# Design review: a nanobody against an RNA polymerase alpha C-terminal domain protein

The target is a Bacteroidota protein containing an RNA polymerase alpha subunit C-terminal domain. The binder was a 119-residue nanobody, and both chains are numbered sequentially.

Target: MIMNKQAQTHPIATLETTVEFREACRKHGFETFEELLEIQSEDLTGKYCFSMHNLMEFVEIARKLGLEDEIKEGDWW

Starting nanobody: EVQLVESGGGLVQPGGSLRLSCAASGRTESIVIMGWFRQAPGQEREFVALINTRTGDKDYSDSAKGRFTISRDNAKNTVYLQMNSLKPEDTGVYFCAALAYDGRWIAYWGQGTQVTVSS

Folding the sequences together gives this model.
């Protein structure tokens, strides 16, 4: 296994989020922000039933953490 | 780049109505979600309403349901918020927001329009 030079995870419980966002994450057992980053954005709103508000918050959190380029594409368009 | 310009704010009595408009310009084809947030002094900005620009699906906060209606004019890249039965607690600056994808996800925000509900 090749180890990343600086591998970090971001527990959702440690992030500044709305209650709505934390509830959406808890409902599906997501504990780290990195788990969300592995999911295609279409599936977040589809399979995992994230609201559009949840998706916008997800994008803003990713930007604050410098992780916006790690967001998976989906068939949104 | 996307730019958002809000209009339609003003002073209204309790029980009154206002219609806010948000015109998007620039790379508007990249926008996938548009809508409205609001902020009262000393409070955090809160979600009001969002619309999916492709499907027309709408999402409302609990405080907006039943009183506010979001709509979109696709030809003009303009989103509206019809606010009915206004209450003093609706007072605040209303911001237009857009979520866009153009090789990366970006949220854009307007400068805001003031809504004041008071006798």

The target's site combines a helical face (M52, H53, L55, M56, V59), acidic residues (E60, E68, D69, E73) and terminal tryptophans (W76, W77). All structures and effects described here were computed, not measured.

## Round 1: E29F/I106T

E29F/I106T seemed to help predicted binding and became the running best. Position 29 in CDR1 had no steady contact before or after, and T106 in CDR3 gained only a glancing one with target V59. Binder I33 shifted from target W76 to W77, and binder L99 picked up W76, so the benefit may have been indirect.

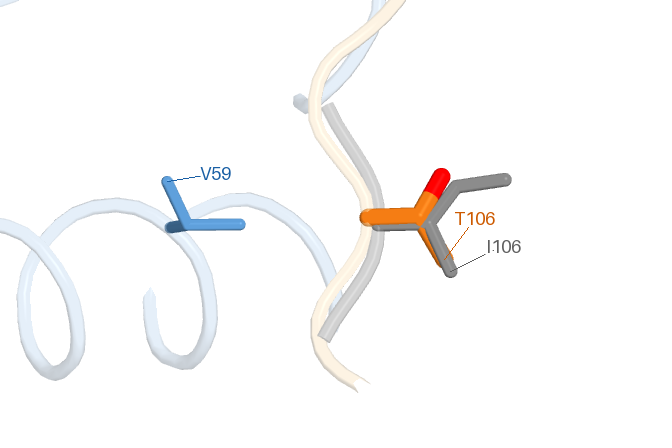
I106T beside target V59, with close-ups showing the old side chain gray, the new one orange and target residues blue. Here and below, any dashes link polar atoms that lie close in one sampled model; the discussion ignores those that don't recur across predictions.

## Round 2: D57T/R104K

With D57T/R104K, predicted engagement was impaired. In CDR3, R104 had formed salt bridges with target E68 and D69, whereas lysine kept only D69. Position 57 in CDR2 grazed target M52 either way. Arginine's broader charged group may span two carboxylates better, but neither substitution was tested alone.

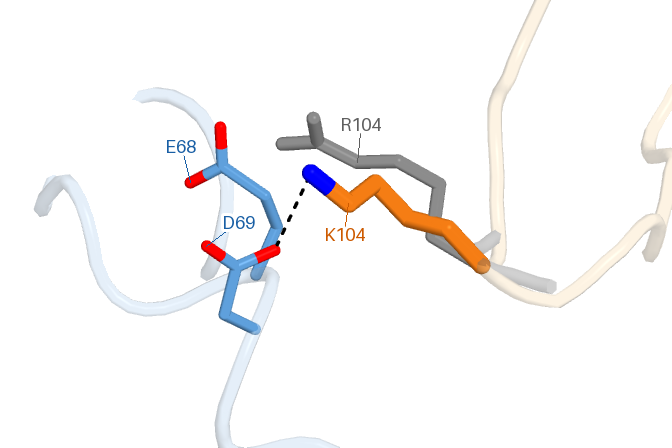
R104K with target E68 and D69.

## Round 3: V32I/A98Y

V32I/A98Y was neutral for predicted binding and was not kept. The larger I32 in CDR1 reached target W76 as well as W77, while Y98 in CDR3 lost alanine's faint contact with target M56. Binder W105 gained backbone hydrogen bonds to the target, but other packing against the target's tryptophans disappeared, possibly offsetting them.

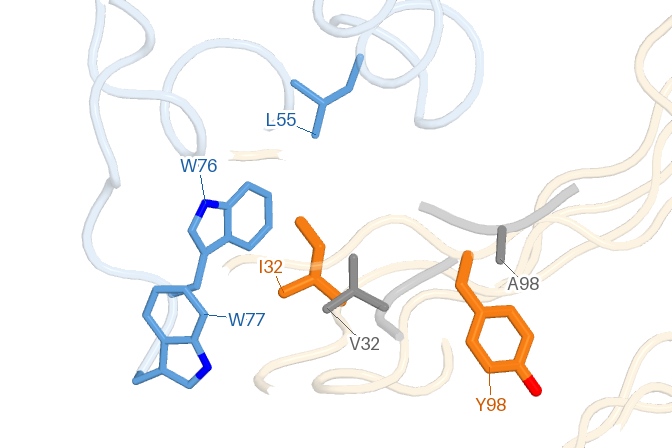
V32I/A98Y with target L55, W76 and W77.

## Round 4: K58Y/R104S

The K58Y/R104S variant brought no predicted gain or loss and was set aside. Position 58 in CDR2 stayed marginal to target M52. S104 replaced both salt bridges with a hydrogen bond to target D69, suggesting that the bridges were dispensable here, perhaps because binder W105 and others found new packing.

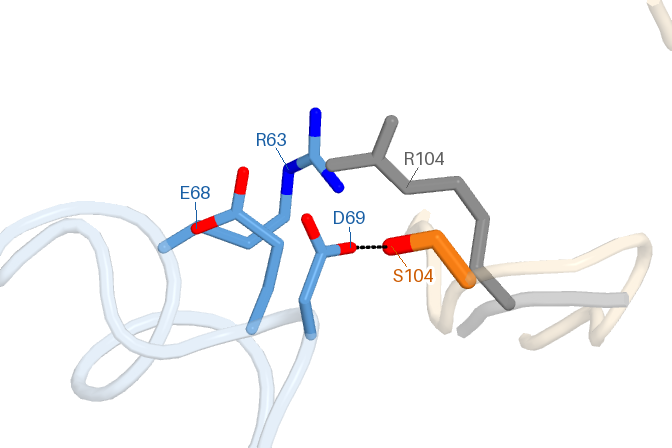
R104S with target R63, E68 and D69.

## Round 5: A97G/R104Y

A97G/R104Y appeared to hurt predicted binding. Position 97 in CDR3 remained just within reach of target M56. Unlike lysine or serine, Y104 held neither target E68 nor D69. An aromatic ring may suit that acidic patch poorly, although glycine could also have loosened the loop.

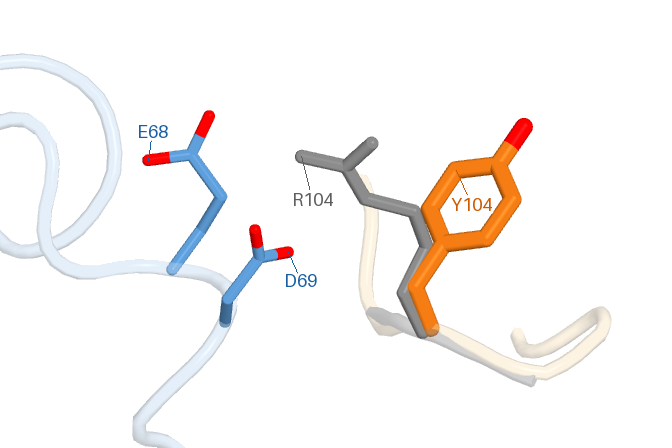
R104Y with target E68 and D69.

## Round 6: N52V/R54Y

Once the binder took on N52V/R54Y, modelled engagement fell sharply. In CDR2, N52 had packed against target M52 and W77, but valine only brushed M52. Y54 exchanged arginine's salt bridge with target D75 for contact with W77. Binder L50 also lost target M56, suggesting a wider disturbance of the loop's fit.

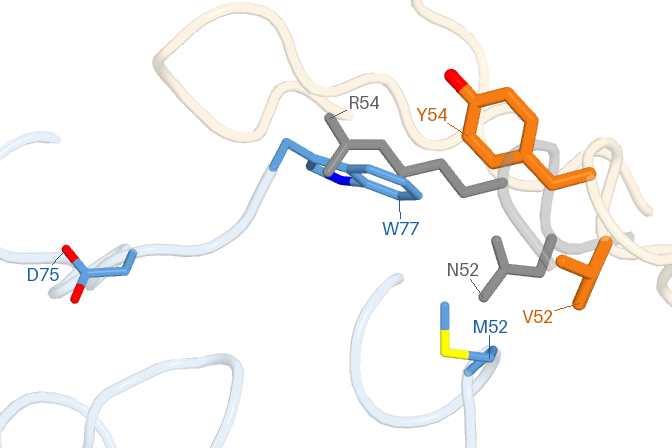
N52V/R54Y with target M52, D75 and W77.

## Round 7: N52D/W105Y

N52D/W105Y hurt predicted binding badly. Binder D52 lost asparagine's packing, plausibly because a charge suits target M52 and W77 poorly. In CDR3, Y105 retained tryptophan's contacts with target V59, I71 and W76, adding S41 and a hydrogen bond to W76. Those additions did not rescue the pair.

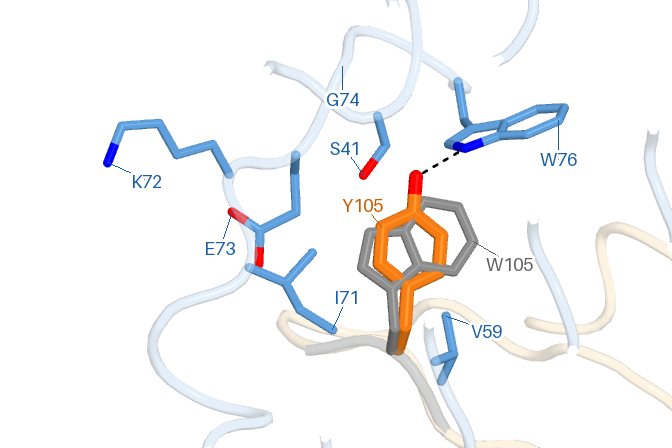
W105Y with target S41, V59, I71, K72, E73, G74 and W76.

## Round 8: L50T/R54Y

The L50T/R54Y variant was dropped, with far weaker predicted binding. L50 in CDR2 had covered target M52, H53 and M56, while the shorter, polar threonine reached only M52. Y54 again gave up the bridge to target D75. Both R54Y variants fared very poorly, casting suspicion on that substitution without isolating it.

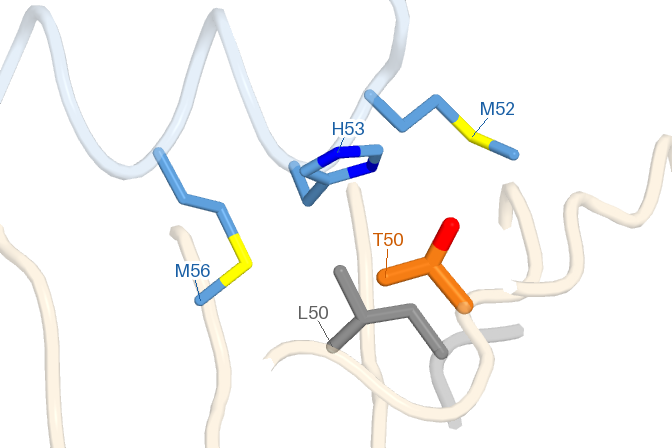
L50T with target M52, H53 and M56.

## Round 9: Y101D/T106I

Y101D/T106I seemed to do substantial harm to predicted binding. Y101 in CDR3 had lightly touched target E73, and aspartate put a like charge beside it, making repulsion a plausible cause. Restoring I106 left the faint contact with target V59 unchanged, although it may have undone part of the earlier gain.

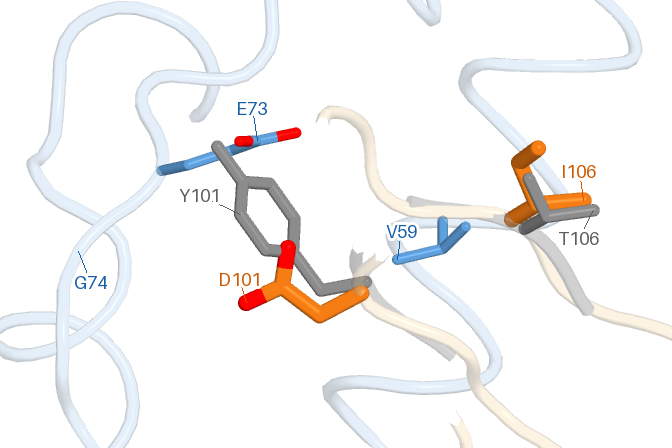
Y101D/T106I with target V59, E73 and G74.

## Round 10: I33R/I51L

With I33R/I51L, expected engagement was severely impaired, and no reliable pose emerged. I33 in CDR1 had rested against target M52 and W77, while I51 in CDR2 had only skimmed M52. Forcing a charge into that nonpolar contact could explain the result, but there were no trustworthy new contacts to confirm it.

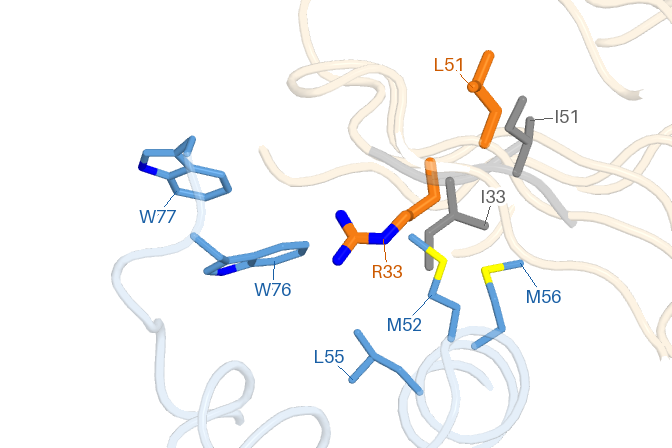
I33R/I51L with target M52, L55, M56, W76 and W77.

## Round 11: A98I/Y101K

A98I/Y101K left predicted binding about the same and was not carried forward. I98, like alanine, scarcely reached target M56. K101 packed against target E73 more than tyrosine had, though without a salt bridge. This acidic neighborhood apparently tolerated a positive charge better than a negative one.

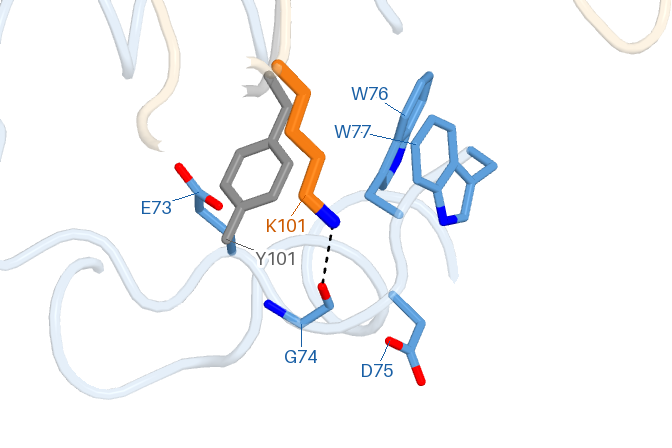
Y101K with target E73, G74, D75, W76 and W77.

## Round 12: V32I/A107I

The V32I/A107I variant was a keeper, with much stronger predicted binding, and became the running best. In CDR3, A107 had touched target E60, whereas isoleucine packed against the nonpolar M56 and V59. Position 32 moved from target W77 to W76, and binder W105 hydrogen-bonded to the backbone of target K72 and E73.

Those bonds had also appeared with V32I in the neutral round 3. This points toward I107's hydrophobic packing as the difference, although A98Y might have masked a benefit from V32I earlier.

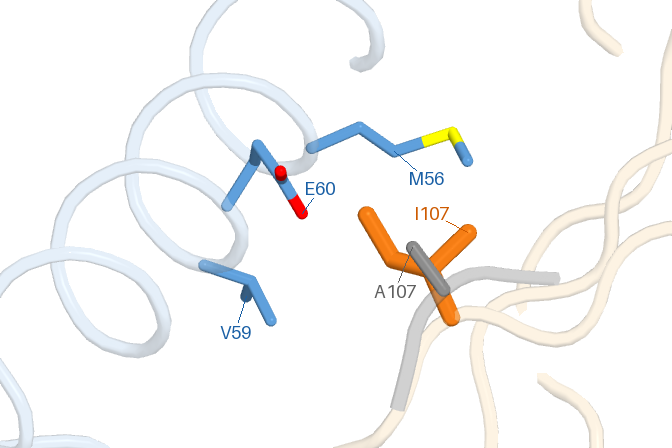
A107I with target M56, V59 and E60.

## Round 13: F29W/N52R

F29W/N52R appeared to weaken predicted binding. W29 lost phenylalanine's slight contact with target W77. Binder R52 left target M52 to pack against W77 and hydrogen-bond to its backbone. Meanwhile, binder W105 lost both backbone bonds, which may have outweighed the new contacts.

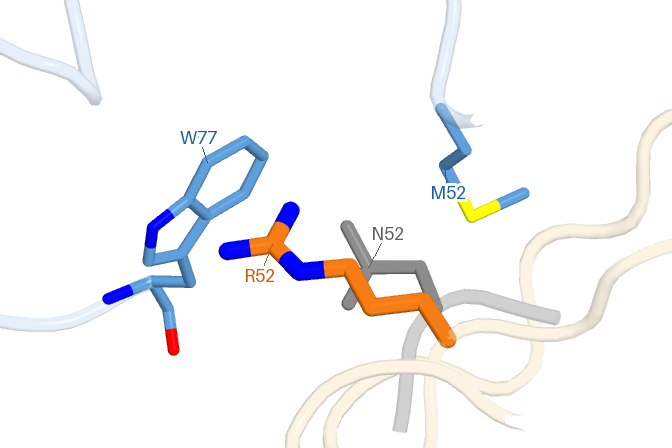
N52R with target M52 and W77.

## Round 14: I51N/D59L

When the binder took on I51N/D59L, modelled engagement dropped steeply. In CDR2, L59 removed a like-charge approach to target E20 and packed against M52, while position 51 stayed peripheral. These contacts do not explain the loss. Binder I51 normally faces the nanobody's core, so asparagine may have unsettled the fold, and binder W105 also lost its backbone bonds.

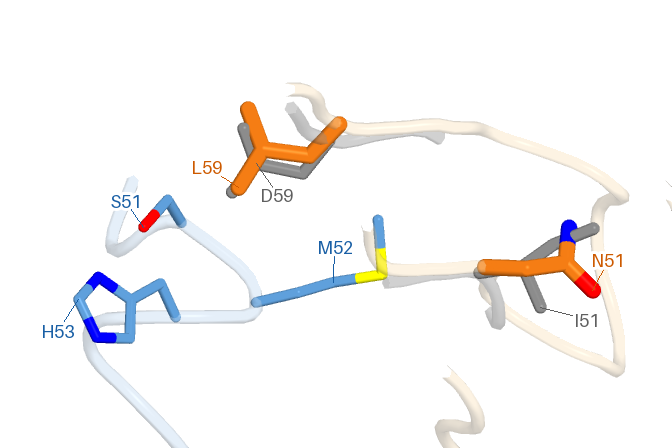
I51N/D59L with target S51, M52 and H53.

## Round 15: R104T/W105Y

R104T/W105Y hurt predicted binding. T104 reduced the salt bridges with target E68 and D69 to glancing contacts. Y105 kept target V59, I71 and W76 and formed new hydrogen bonds, but lost packing on E73 and W77 and the bonds to the K72 and E73 backbone. Tryptophan's larger ring probably filled this site better.

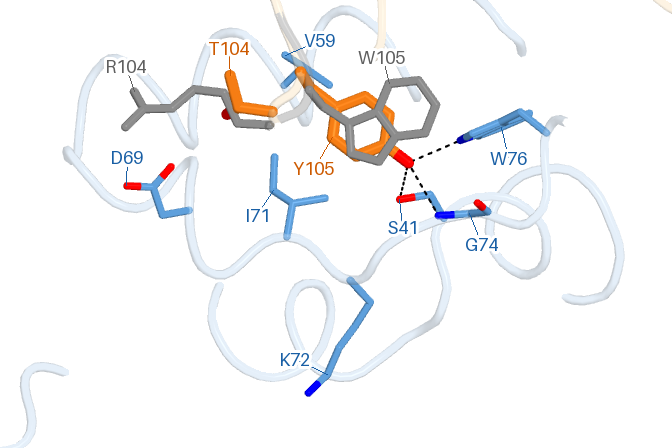
R104T/W105Y with target S41, V59, D69, I71, K72, G74 and W76.

## Round 16: Y101L/I107R

The Y101L/I107R variant was rejected for weaker predicted binding. L101 still packed against target E73 but could not supply tyrosine's hydrogen bond. R107 traded packing on target M56 and V59 for a salt bridge with E60, close to the like-charged R63. Binder W105 again lost its backbone bonds, and the new bridge apparently could not compensate.

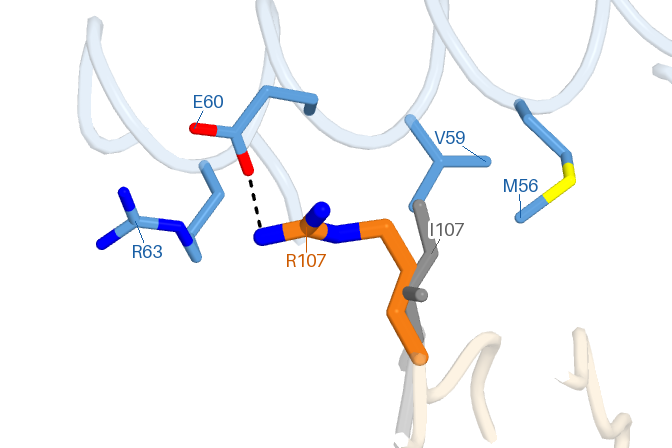
I107R with target M56, V59, E60 and R63.

## The final design

The best design came from round 12 and carried E29F/V32I/I106T/A107I. It had a confidently modelled interface and was predicted to bind far better than the start.

Final nanobody: EVQLVESGGGLVQPGGSLRLSCAASGRTFSIIIMGWFRQAPGQEREFVALINTRTGDKDYSDSAKGRFTISRDNAKNTVYLQMNSLKPEDTGVYFCAALAYDGRWTIYWGQGTQVTVSS

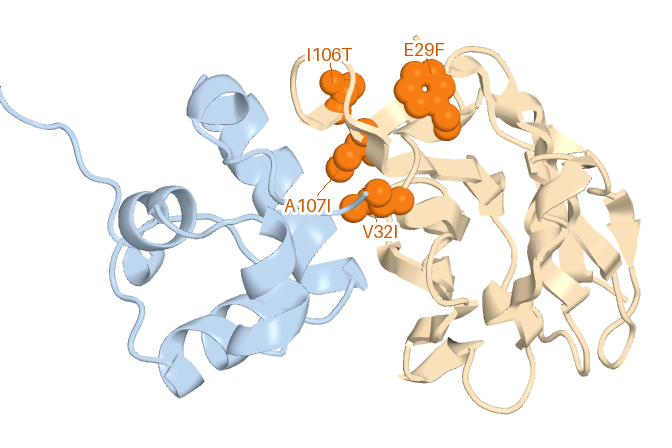
The final complex, with the target pale blue, the binder pale orange and side chains differing from the start as orange spheres.

## What this target wants

The predictions favored hydrophobic coverage of the target's helical face. Binder I33, L50 and framework F37 and F47 covered target M52, H53 and M56, while binder L99 and I107 met target M56 and V59. They also favored tryptophan at binder 105, packed among target V59, I71, W76 and W77 and bonded to the K72 and E73 backbone, with binder I32 against W76.

Around that core, the preferred binder residues were N52 beside target M52, R54 beside W77, Y101 donating a hydrogen bond to E73, and R104 bridging E68 and D69. Serine at 104 and lysine at 101 were tolerated.

Because substitutions always came in pairs, the warnings are tentative. The predictions disfavored charges at binder 33, 52 and 107, an acid at 101, polar replacements at 50 and 51, and tyrosine at 54, 104 or 105. New polar contacts did not appear to repay lost hydrophobic packing.